The target is a phosphoesterase from Bacillota, with the sequence: MKIGVISDTHGSLDNTKKSLEILKDCDTILHLGDVLYHGPRNALPEDYNPKDLAVIFKSMDNVIYTRGNCDSDVDQMVIEHDLTQKHRILNLGKYRIFTIHGYEEDEDKRIRFAKANNCDIVITGHTHVKVLEEKDGVILLNPGSPSIPKDGVKSVAIIDEDEIKLIDVDSNKVVSSLKK

The starting design is a 94-residue minibinder: GLSREERRRGYELIDILWRLMSLGYEIEDRYFRDLRRLIEKVGDRELIERMDELERVYREYGLRADRKFHLVAQRLFAVFEAIMKPVEAAEANQ

The two are predicted to dock like this:
Amino acid sequence: MKIGVISDTHGSLDNTKKSLEILKDCDTILHLGDVLYHGPRNALPEDYNPKDLAVIFKSMDNVIYTRGNCDSDVDQMVIEHDLTQKHRILNLGKYRIFTIHGYEEDEDKRIRFAKANNCDIVITGHTHVKVLEEKDGVILLNPGSPSIPKDGVKSVAIIDEDEIKLIDVDSNKVVSSLKK
Amino acid sequence: GLSREERRRGYELIDILWRLMSLGYEIEDRYFRDLRRLIEKVGDRELIERMDELERVYREYGLRADRKFHLVAQRLFAVFEAIMKPVEAAEANQ
């Protein structure tokens, strides 16, 4: 089972299409939110085209969304997939995964919730900064942003059975990994 | 100045205009009217000029304004936020 992880696409059409090509062989894609809207404090992506990006996501049936702070009911309506859930607990392959955008709570609360619910991985977005580490028995993953990275590298992630990887969208090279 | 509710509404209205333009929906006059009312209540010259520019761009181009509308809206937001942040900070200290 191969799981794609993408977040904070913010209406960036070309960067998201390139990212989805990298994730094309994934069985499921987890989108951690902020799908279409650029957000008032973010730079406007050069390839900003949320209308055409919405069409792409609408056509895909293998994406599971977690609602971010920039997502609205209008975004939900045009994508026509469930963008209402502020967090999820998912059993995918051998992993129990807690997803949450991460704008309302701190990391310690997320770890405590994950442990209370027997989750292996906590996946967040929001910061536009890649994270891949193990802390207190839980893997913390943030795929960064393929659109407006705040750490300078456009990125996505892939979770497979024995490895989690952060991937540079422009080069298609692994920039960080964690083995089970 | 603006009350707490009026400041929140101002942010909300700018957000609504941006989202409607982004997704290609026609923007109802009432959203522009409501935002202008709040902006005129603030009375800042720069803010009023950005509001005039935003309305002019939409009037001239409609949905074809596209990126031009977004850039003007971004400038409007930046000025609005710069005015509101000191007020928000003062309220947080009370």

The site consists mostly of target loops. One stretch, from Leu36 to Tyr48, offers exposed backbone, the packing surfaces of Tyr37, Pro40, Leu44 and Tyr48, and the charges of Arg41 and Glu46. Another, from Cys70 to Ser72, leads into a helix carrying Asp75 and Val78, while Pro50 and Lys51 lie on a separate helix. The binder meets this surface with helices 1 and 4. All structures and outcomes here are computational predictions, untested by experiment.

Methionine in place of Asp66, on binder helix 4, gives a predicted loss. The aspartate has no steady contact with the target, and the variant cannot be placed reliably, so the contacts do not explain the result.

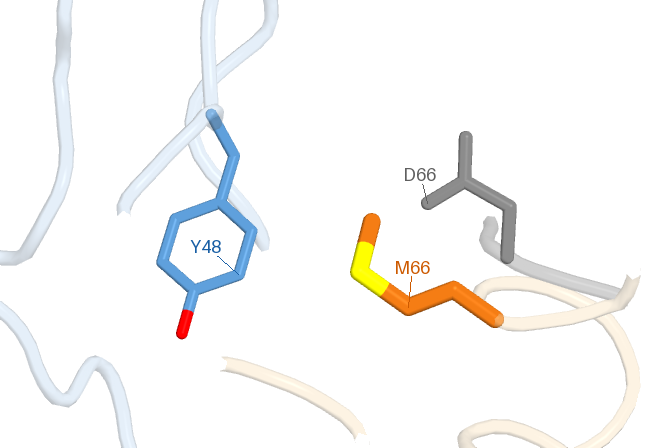
Methionine in place of Asp66 near target Tyr48, with the old side chain gray, the new one orange and target residues blue. Here and below, any dashes link polar atoms that lie close in one sampled model; the discussion ignores those that don't recur across predictions.

With leucine in place of His70, also on helix 4, the design is expected to be a stronger binder and becomes the parent sequence. Histidine lies against target Leu44 and Tyr48, whereas leucine only grazes Tyr48. Binder Trp18 now reaches target Leu44 and the His38 backbone, and binder Leu23 meets target Pro50. Although a few other contacts lapse, removing the ring may let helix 1 settle better.

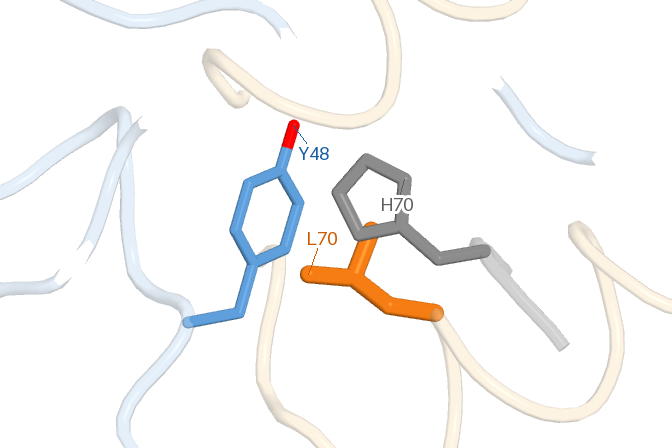
Leucine in place of His70 beside target Tyr48, with the old binder laid onto the new pose.

Glutamate in place of Arg67 with alanine in place of Gln74 is expected to hurt greatly. In the parent sequence, these helix 4 residues hydrogen-bond to the target backbone, Arg67 at Pro45 and Glu46, and Gln74 at Pro40 and Asn42. The variant has no dependable pose. Losing those bonds or putting a negative charge beside target Glu46 could be responsible.

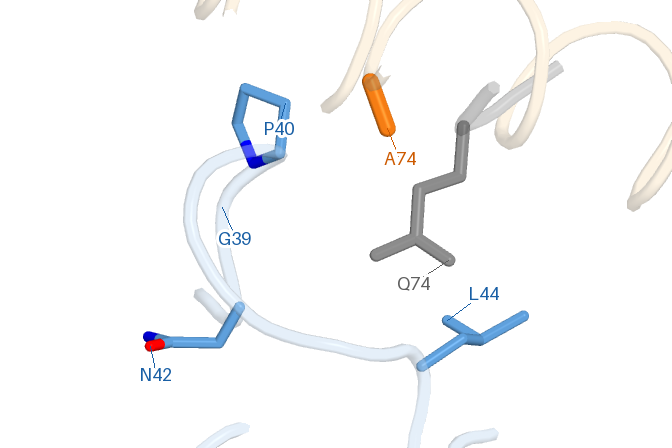
Alanine in place of Gln74, with target Gly39, Pro40, Asn42 and Leu44.

Tyrosine in place of Leu70 brings a predicted loss. Its ring rests on target Leu44 and Tyr48, as histidine does, but binder Gln74 loses touch with Leu44 and binder Leu23 with target Val78. The extra local packing appears to come at a cost elsewhere.

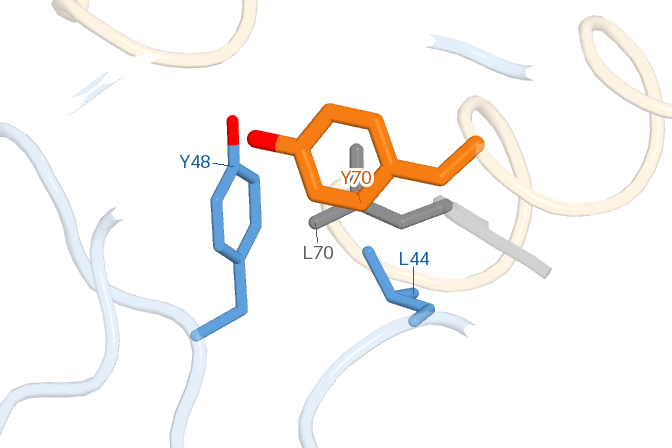
Tyrosine in place of Leu70 near target Leu44 and Tyr48, with the old binder overlaid on the new pose.

A variant with methionine in place of Ser22 and leucine in place of Gln74 is expected to be a much weaker binder. Ser22, on helix 1, just brushes target Tyr48, Pro50 and Lys51, and methionine may be too long there. Leucine cannot make the glutamine's hydrogen bonds. No convincing complex forms, and the two effects cannot be separated.

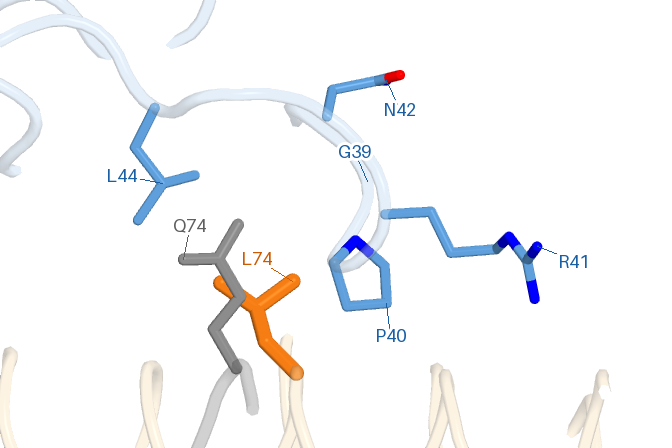
Leucine in place of Gln74 near target Pro40, Asn42 and Leu44, with the variant laid onto the parent's pose.

Phenylalanine in place of Asp15, on helix 1, is expected to hurt. It trades a hydrogen bond to target Tyr37 for nonpolar contact with target Pro40, which suggests that the polar link is worth more here.

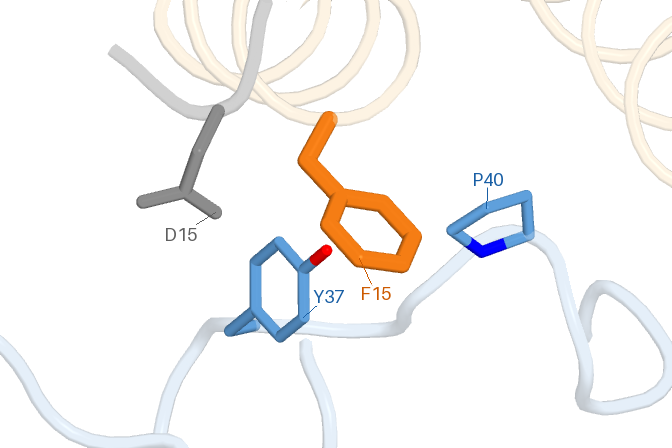
Phenylalanine in place of Asp15, with target Tyr37 and Pro40.

Histidine in place of Leu23 and methionine in place of Gln94 together produce a large predicted loss. On helix 1, leucine sits against target Pro50 and Val78. Histidine also reaches target Leu36 and Lys51, but the binder's polar links to target Tyr37, Lys51 and Arg41 disappear. Position 94 has no steady contact in either form, so a polar ring in a largely hydrophobic patch is the likelier cause.

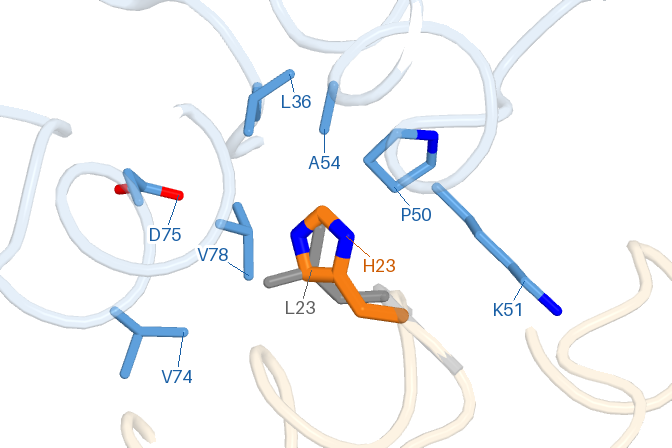
Histidine in place of Leu23, among target residues including Leu36, Pro50, Lys51 and Val78.

Isoleucine in place of Arg19, combined with glutamate in place of Gly24, is expected to hurt badly. From helix 1, Arg19 lies along target Tyr37, hydrogen-bonds to Ser72 and the Cys70 backbone, and forms a salt bridge with Asp75. Gly24, in the following binder loop, scarcely meets target Lys51. The variant's placement is uncertain, plausibly because isoleucine supplies none of those polar bonds, though the glutamate may contribute.

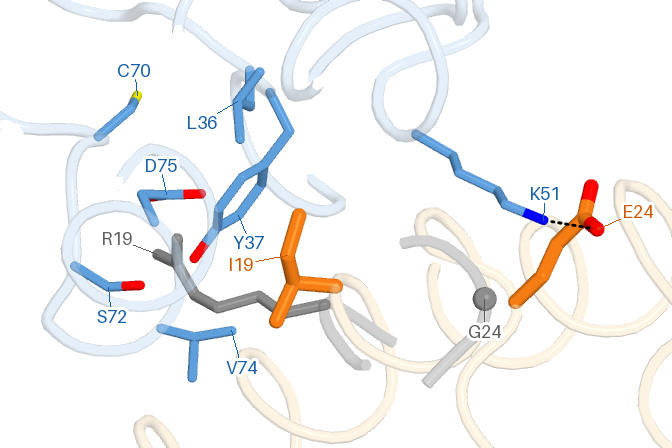
Isoleucine in place of Arg19 and glutamate in place of Gly24, near target Tyr37, Lys51, Cys70, Ser72 and Asp75.

Valine in place of Tyr25 leaves predicted binding about level, and the parent sequence is retained. This loop position gives up its contacts with target Met77 and Val78, while binder Leu23 picks up target Leu36 and Val74, perhaps in compensation.

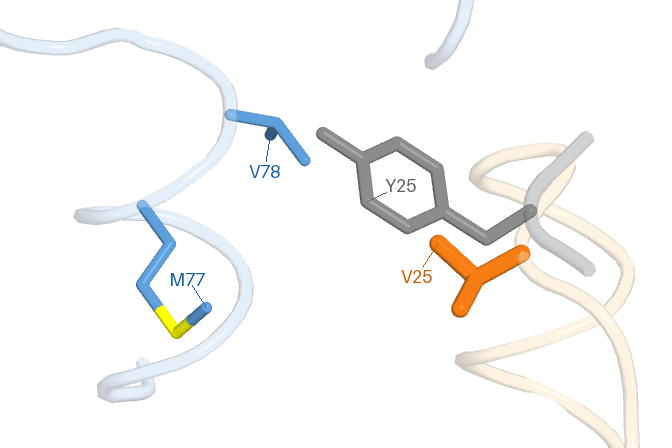
Valine in place of Tyr25, with target Met77 and Val78.

For isoleucine in place of Leu63 with valine in place of Leu70, the predicted loss is large. Leu63, in a binder loop, hydrogen-bonds to target Lys51 through its backbone, and Leu70 is in slight contact with target Tyr48. The variant finds no reliable pose. Both new side chains branch close to the backbone, which could disturb the loop or helix 4.

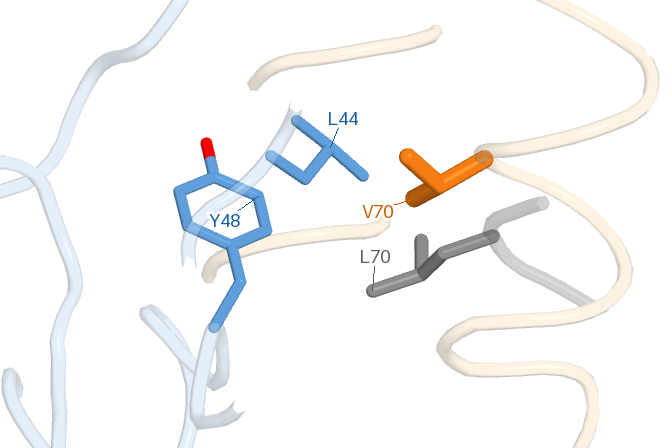
Valine in place of Leu70 near target Leu44 and Tyr48, with the variant laid onto the parent's pose.

Aspartate in place of Leu63 with leucine in place of Asn93 is expected to make a weaker binder. Position 63 loses its backbone bond to target Lys51, while position 93, at the end of helix 4, has no lasting contact before or after. A shift in the loop is a possible cause, although neither mutation is tested alone.

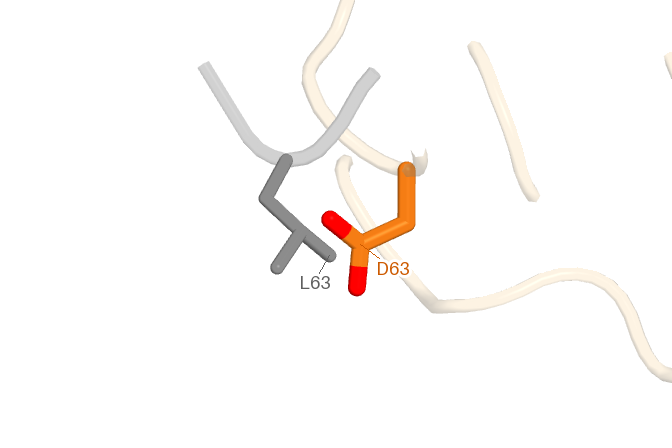
Aspartate in place of Leu63, with no target residue close enough to draw.

Tryptophan in place of Leu70 results in a large predicted loss. The indole spreads across target Leu44, Tyr48 and Pro50, while binder Leu23 loses Pro50 and binder Gln74 loses Leu44. Histidine, tyrosine and tryptophan all touch more of the target than leucine does and all fare worse, suggesting that rings here crowd out neighboring binder residues.

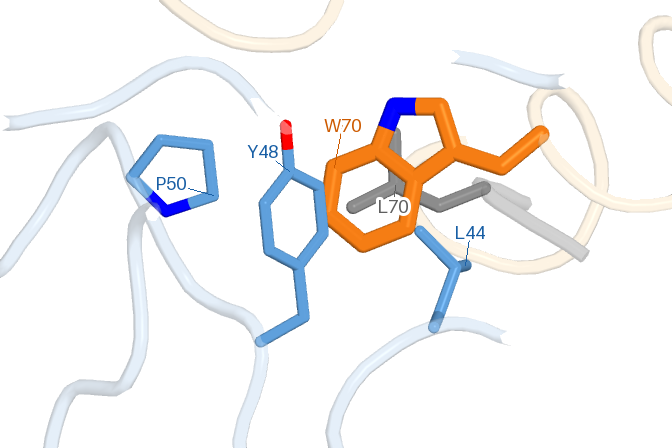
Tryptophan in place of Leu70, with target Leu44, Tyr48 and Pro50.

Glycine in place of Ser22 with methionine in place of Asp66 yields a predicted gain, and both mutations enter the parent sequence. Gly22 forms a backbone-to-backbone hydrogen bond with target Lys51, as the bond from binder Leu63 lapses. Met66 rests against target Tyr48, a contact aspartate lacks. The same methionine is unfavorable alone in the starting design, so its value may depend on Gly22 or Leu70, or the glycine may carry the gain.

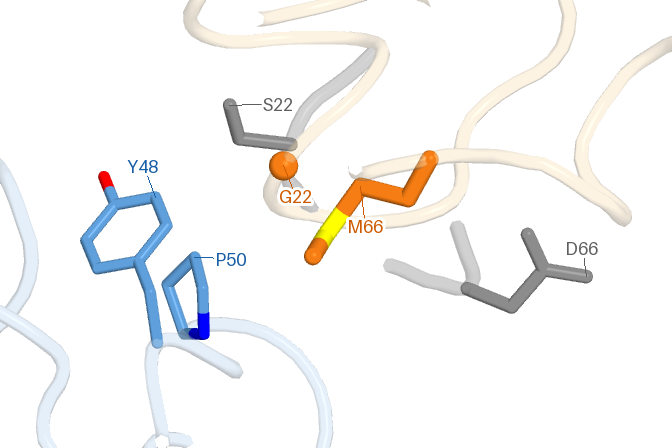
Glycine in place of Ser22 and methionine in place of Asp66, with target Tyr48 and Pro50.

Lysine in place of Leu20, on helix 1, is expected to hurt severely. Neither residue holds a contact with the target, yet binder Trp18 loses its bond to target His38, and binder Leu23 and Tyr25 leave target Val78. The charge may disrupt the binder's own hydrophobic packing.

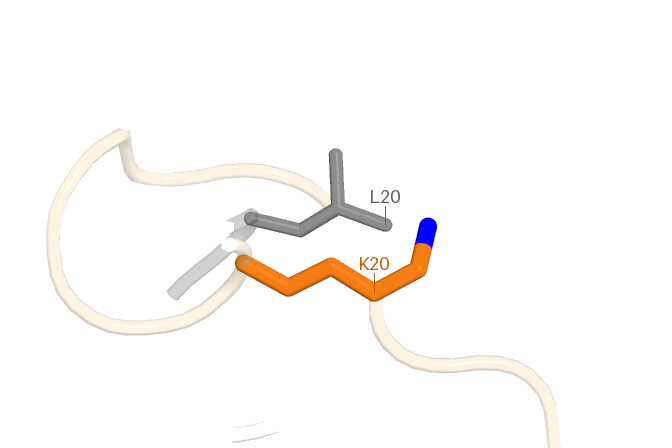
Lysine in place of Leu20, with no target residue near enough to show.

Methionine in place of Trp18 is expected to help, and this variant becomes the parent sequence. From helix 1, tryptophan covers target Tyr37, Gly39, Pro40 and Leu44 and bonds to the His38 backbone. Methionine fits against Tyr37, His38 and Pro40, while binder Leu71 takes up Leu44. A flexible chain may follow this loop more easily, outweighing the hydrogen bonds lost from both tryptophan and binder Gly22.

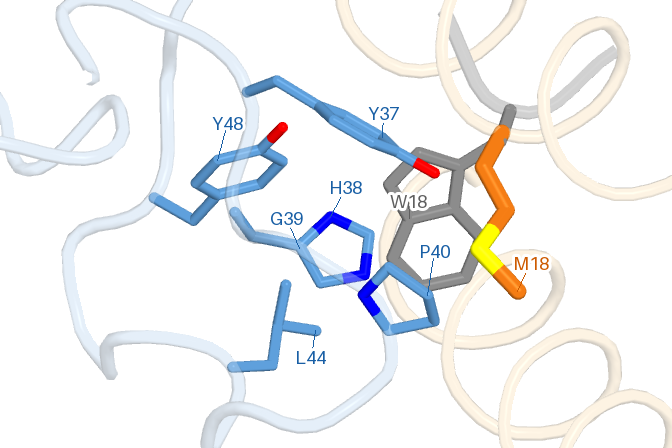
Methionine in place of Trp18, near target Tyr37, His38, Gly39, Pro40 and Leu44.

With phenylalanine in place of Arg67 and tyrosine in place of Glu81, both on helix 4, the design is expected to be a weaker binder. Phenylalanine contacts target Leu44 and Tyr48 but forfeits the arginine's bonds to the target backbone and its salt bridge with Glu46. Tyrosine lies against target Arg41 and hydrogen-bonds to it, where glutamate forms a salt bridge. Together, the rings appear to be poor substitutes for the charges.

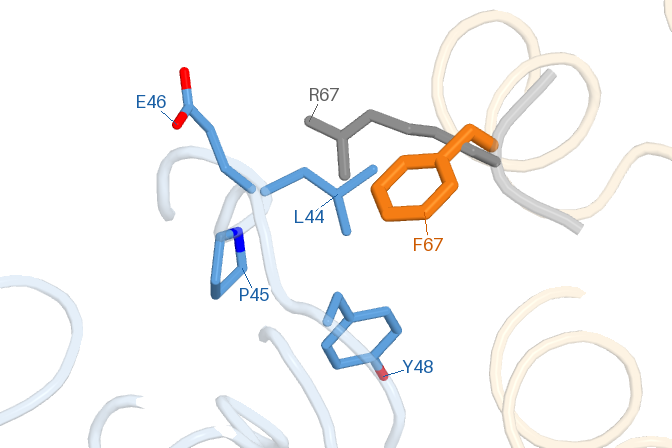
Phenylalanine in place of Arg67, with target Leu44, Pro45, Glu46 and Tyr48.

Alanine in place of Pro86, further along helix 4, gives a large predicted loss. Neither residue engages the target steadily, and the only contact lost is the bond from binder Gln74 to the target's Pro40 backbone. Proline may shape the helix, but the contacts do not account for the size of the effect.

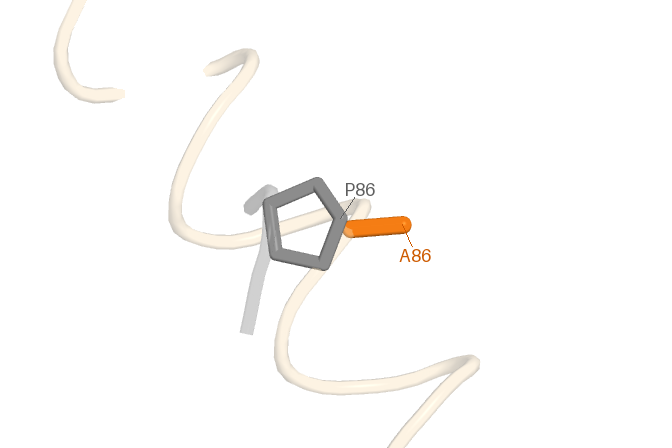
Alanine in place of Pro86, with no target residue within drawing range.

The best design carries methionine in place of Trp18, glycine in place of Ser22, methionine in place of Asp66 and leucine in place of His70. Its interface is modelled with confidence, and it is expected to be a much stronger binder than the starting design. Its sequence is: GLSREERRRGYELIDILMRLMGLGYEIEDRYFRDLRRLIEKVGDRELIERMDELERVYREYGLRAMRKFLLVAQRLFAVFEAIMKPVEAAEANQ

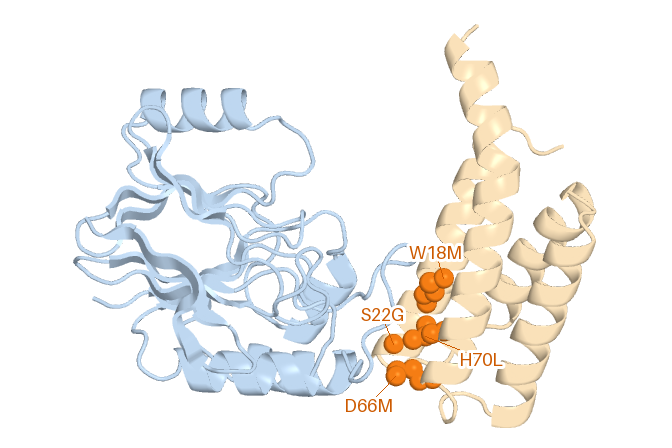
The whole final complex, with the target pale blue, the binder pale orange and side chains that differ from the start as orange spheres.

Against this target, the predictions favor polar anchors combined with nonpolar side chains of moderate size. On binder helix 1, Asp15 bonds to target Tyr37, and Arg19 engages target Cys70, Ser72 and Asp75. On helix 4, Arg67 and Gln74 hold the backbone of the target loop, while Arg67 and Glu81 pair with target Glu46 and Arg41, respectively. The packing comes from binder Met18 and Phe77 around target Pro40, binder Leu23 on target Pro50, and binder Met66, Leu70 and Leu71 across target Tyr48 and Leu44, with Met66 favored in the company of Gly22 and Leu70.

The predictions disfavor rings at binder position 70 and nonpolar replacements for the anchors, although most anchors are changed only in paired mutations. They also favor keeping binder Leu20 and Pro86, which matter despite having no steady contact with the target.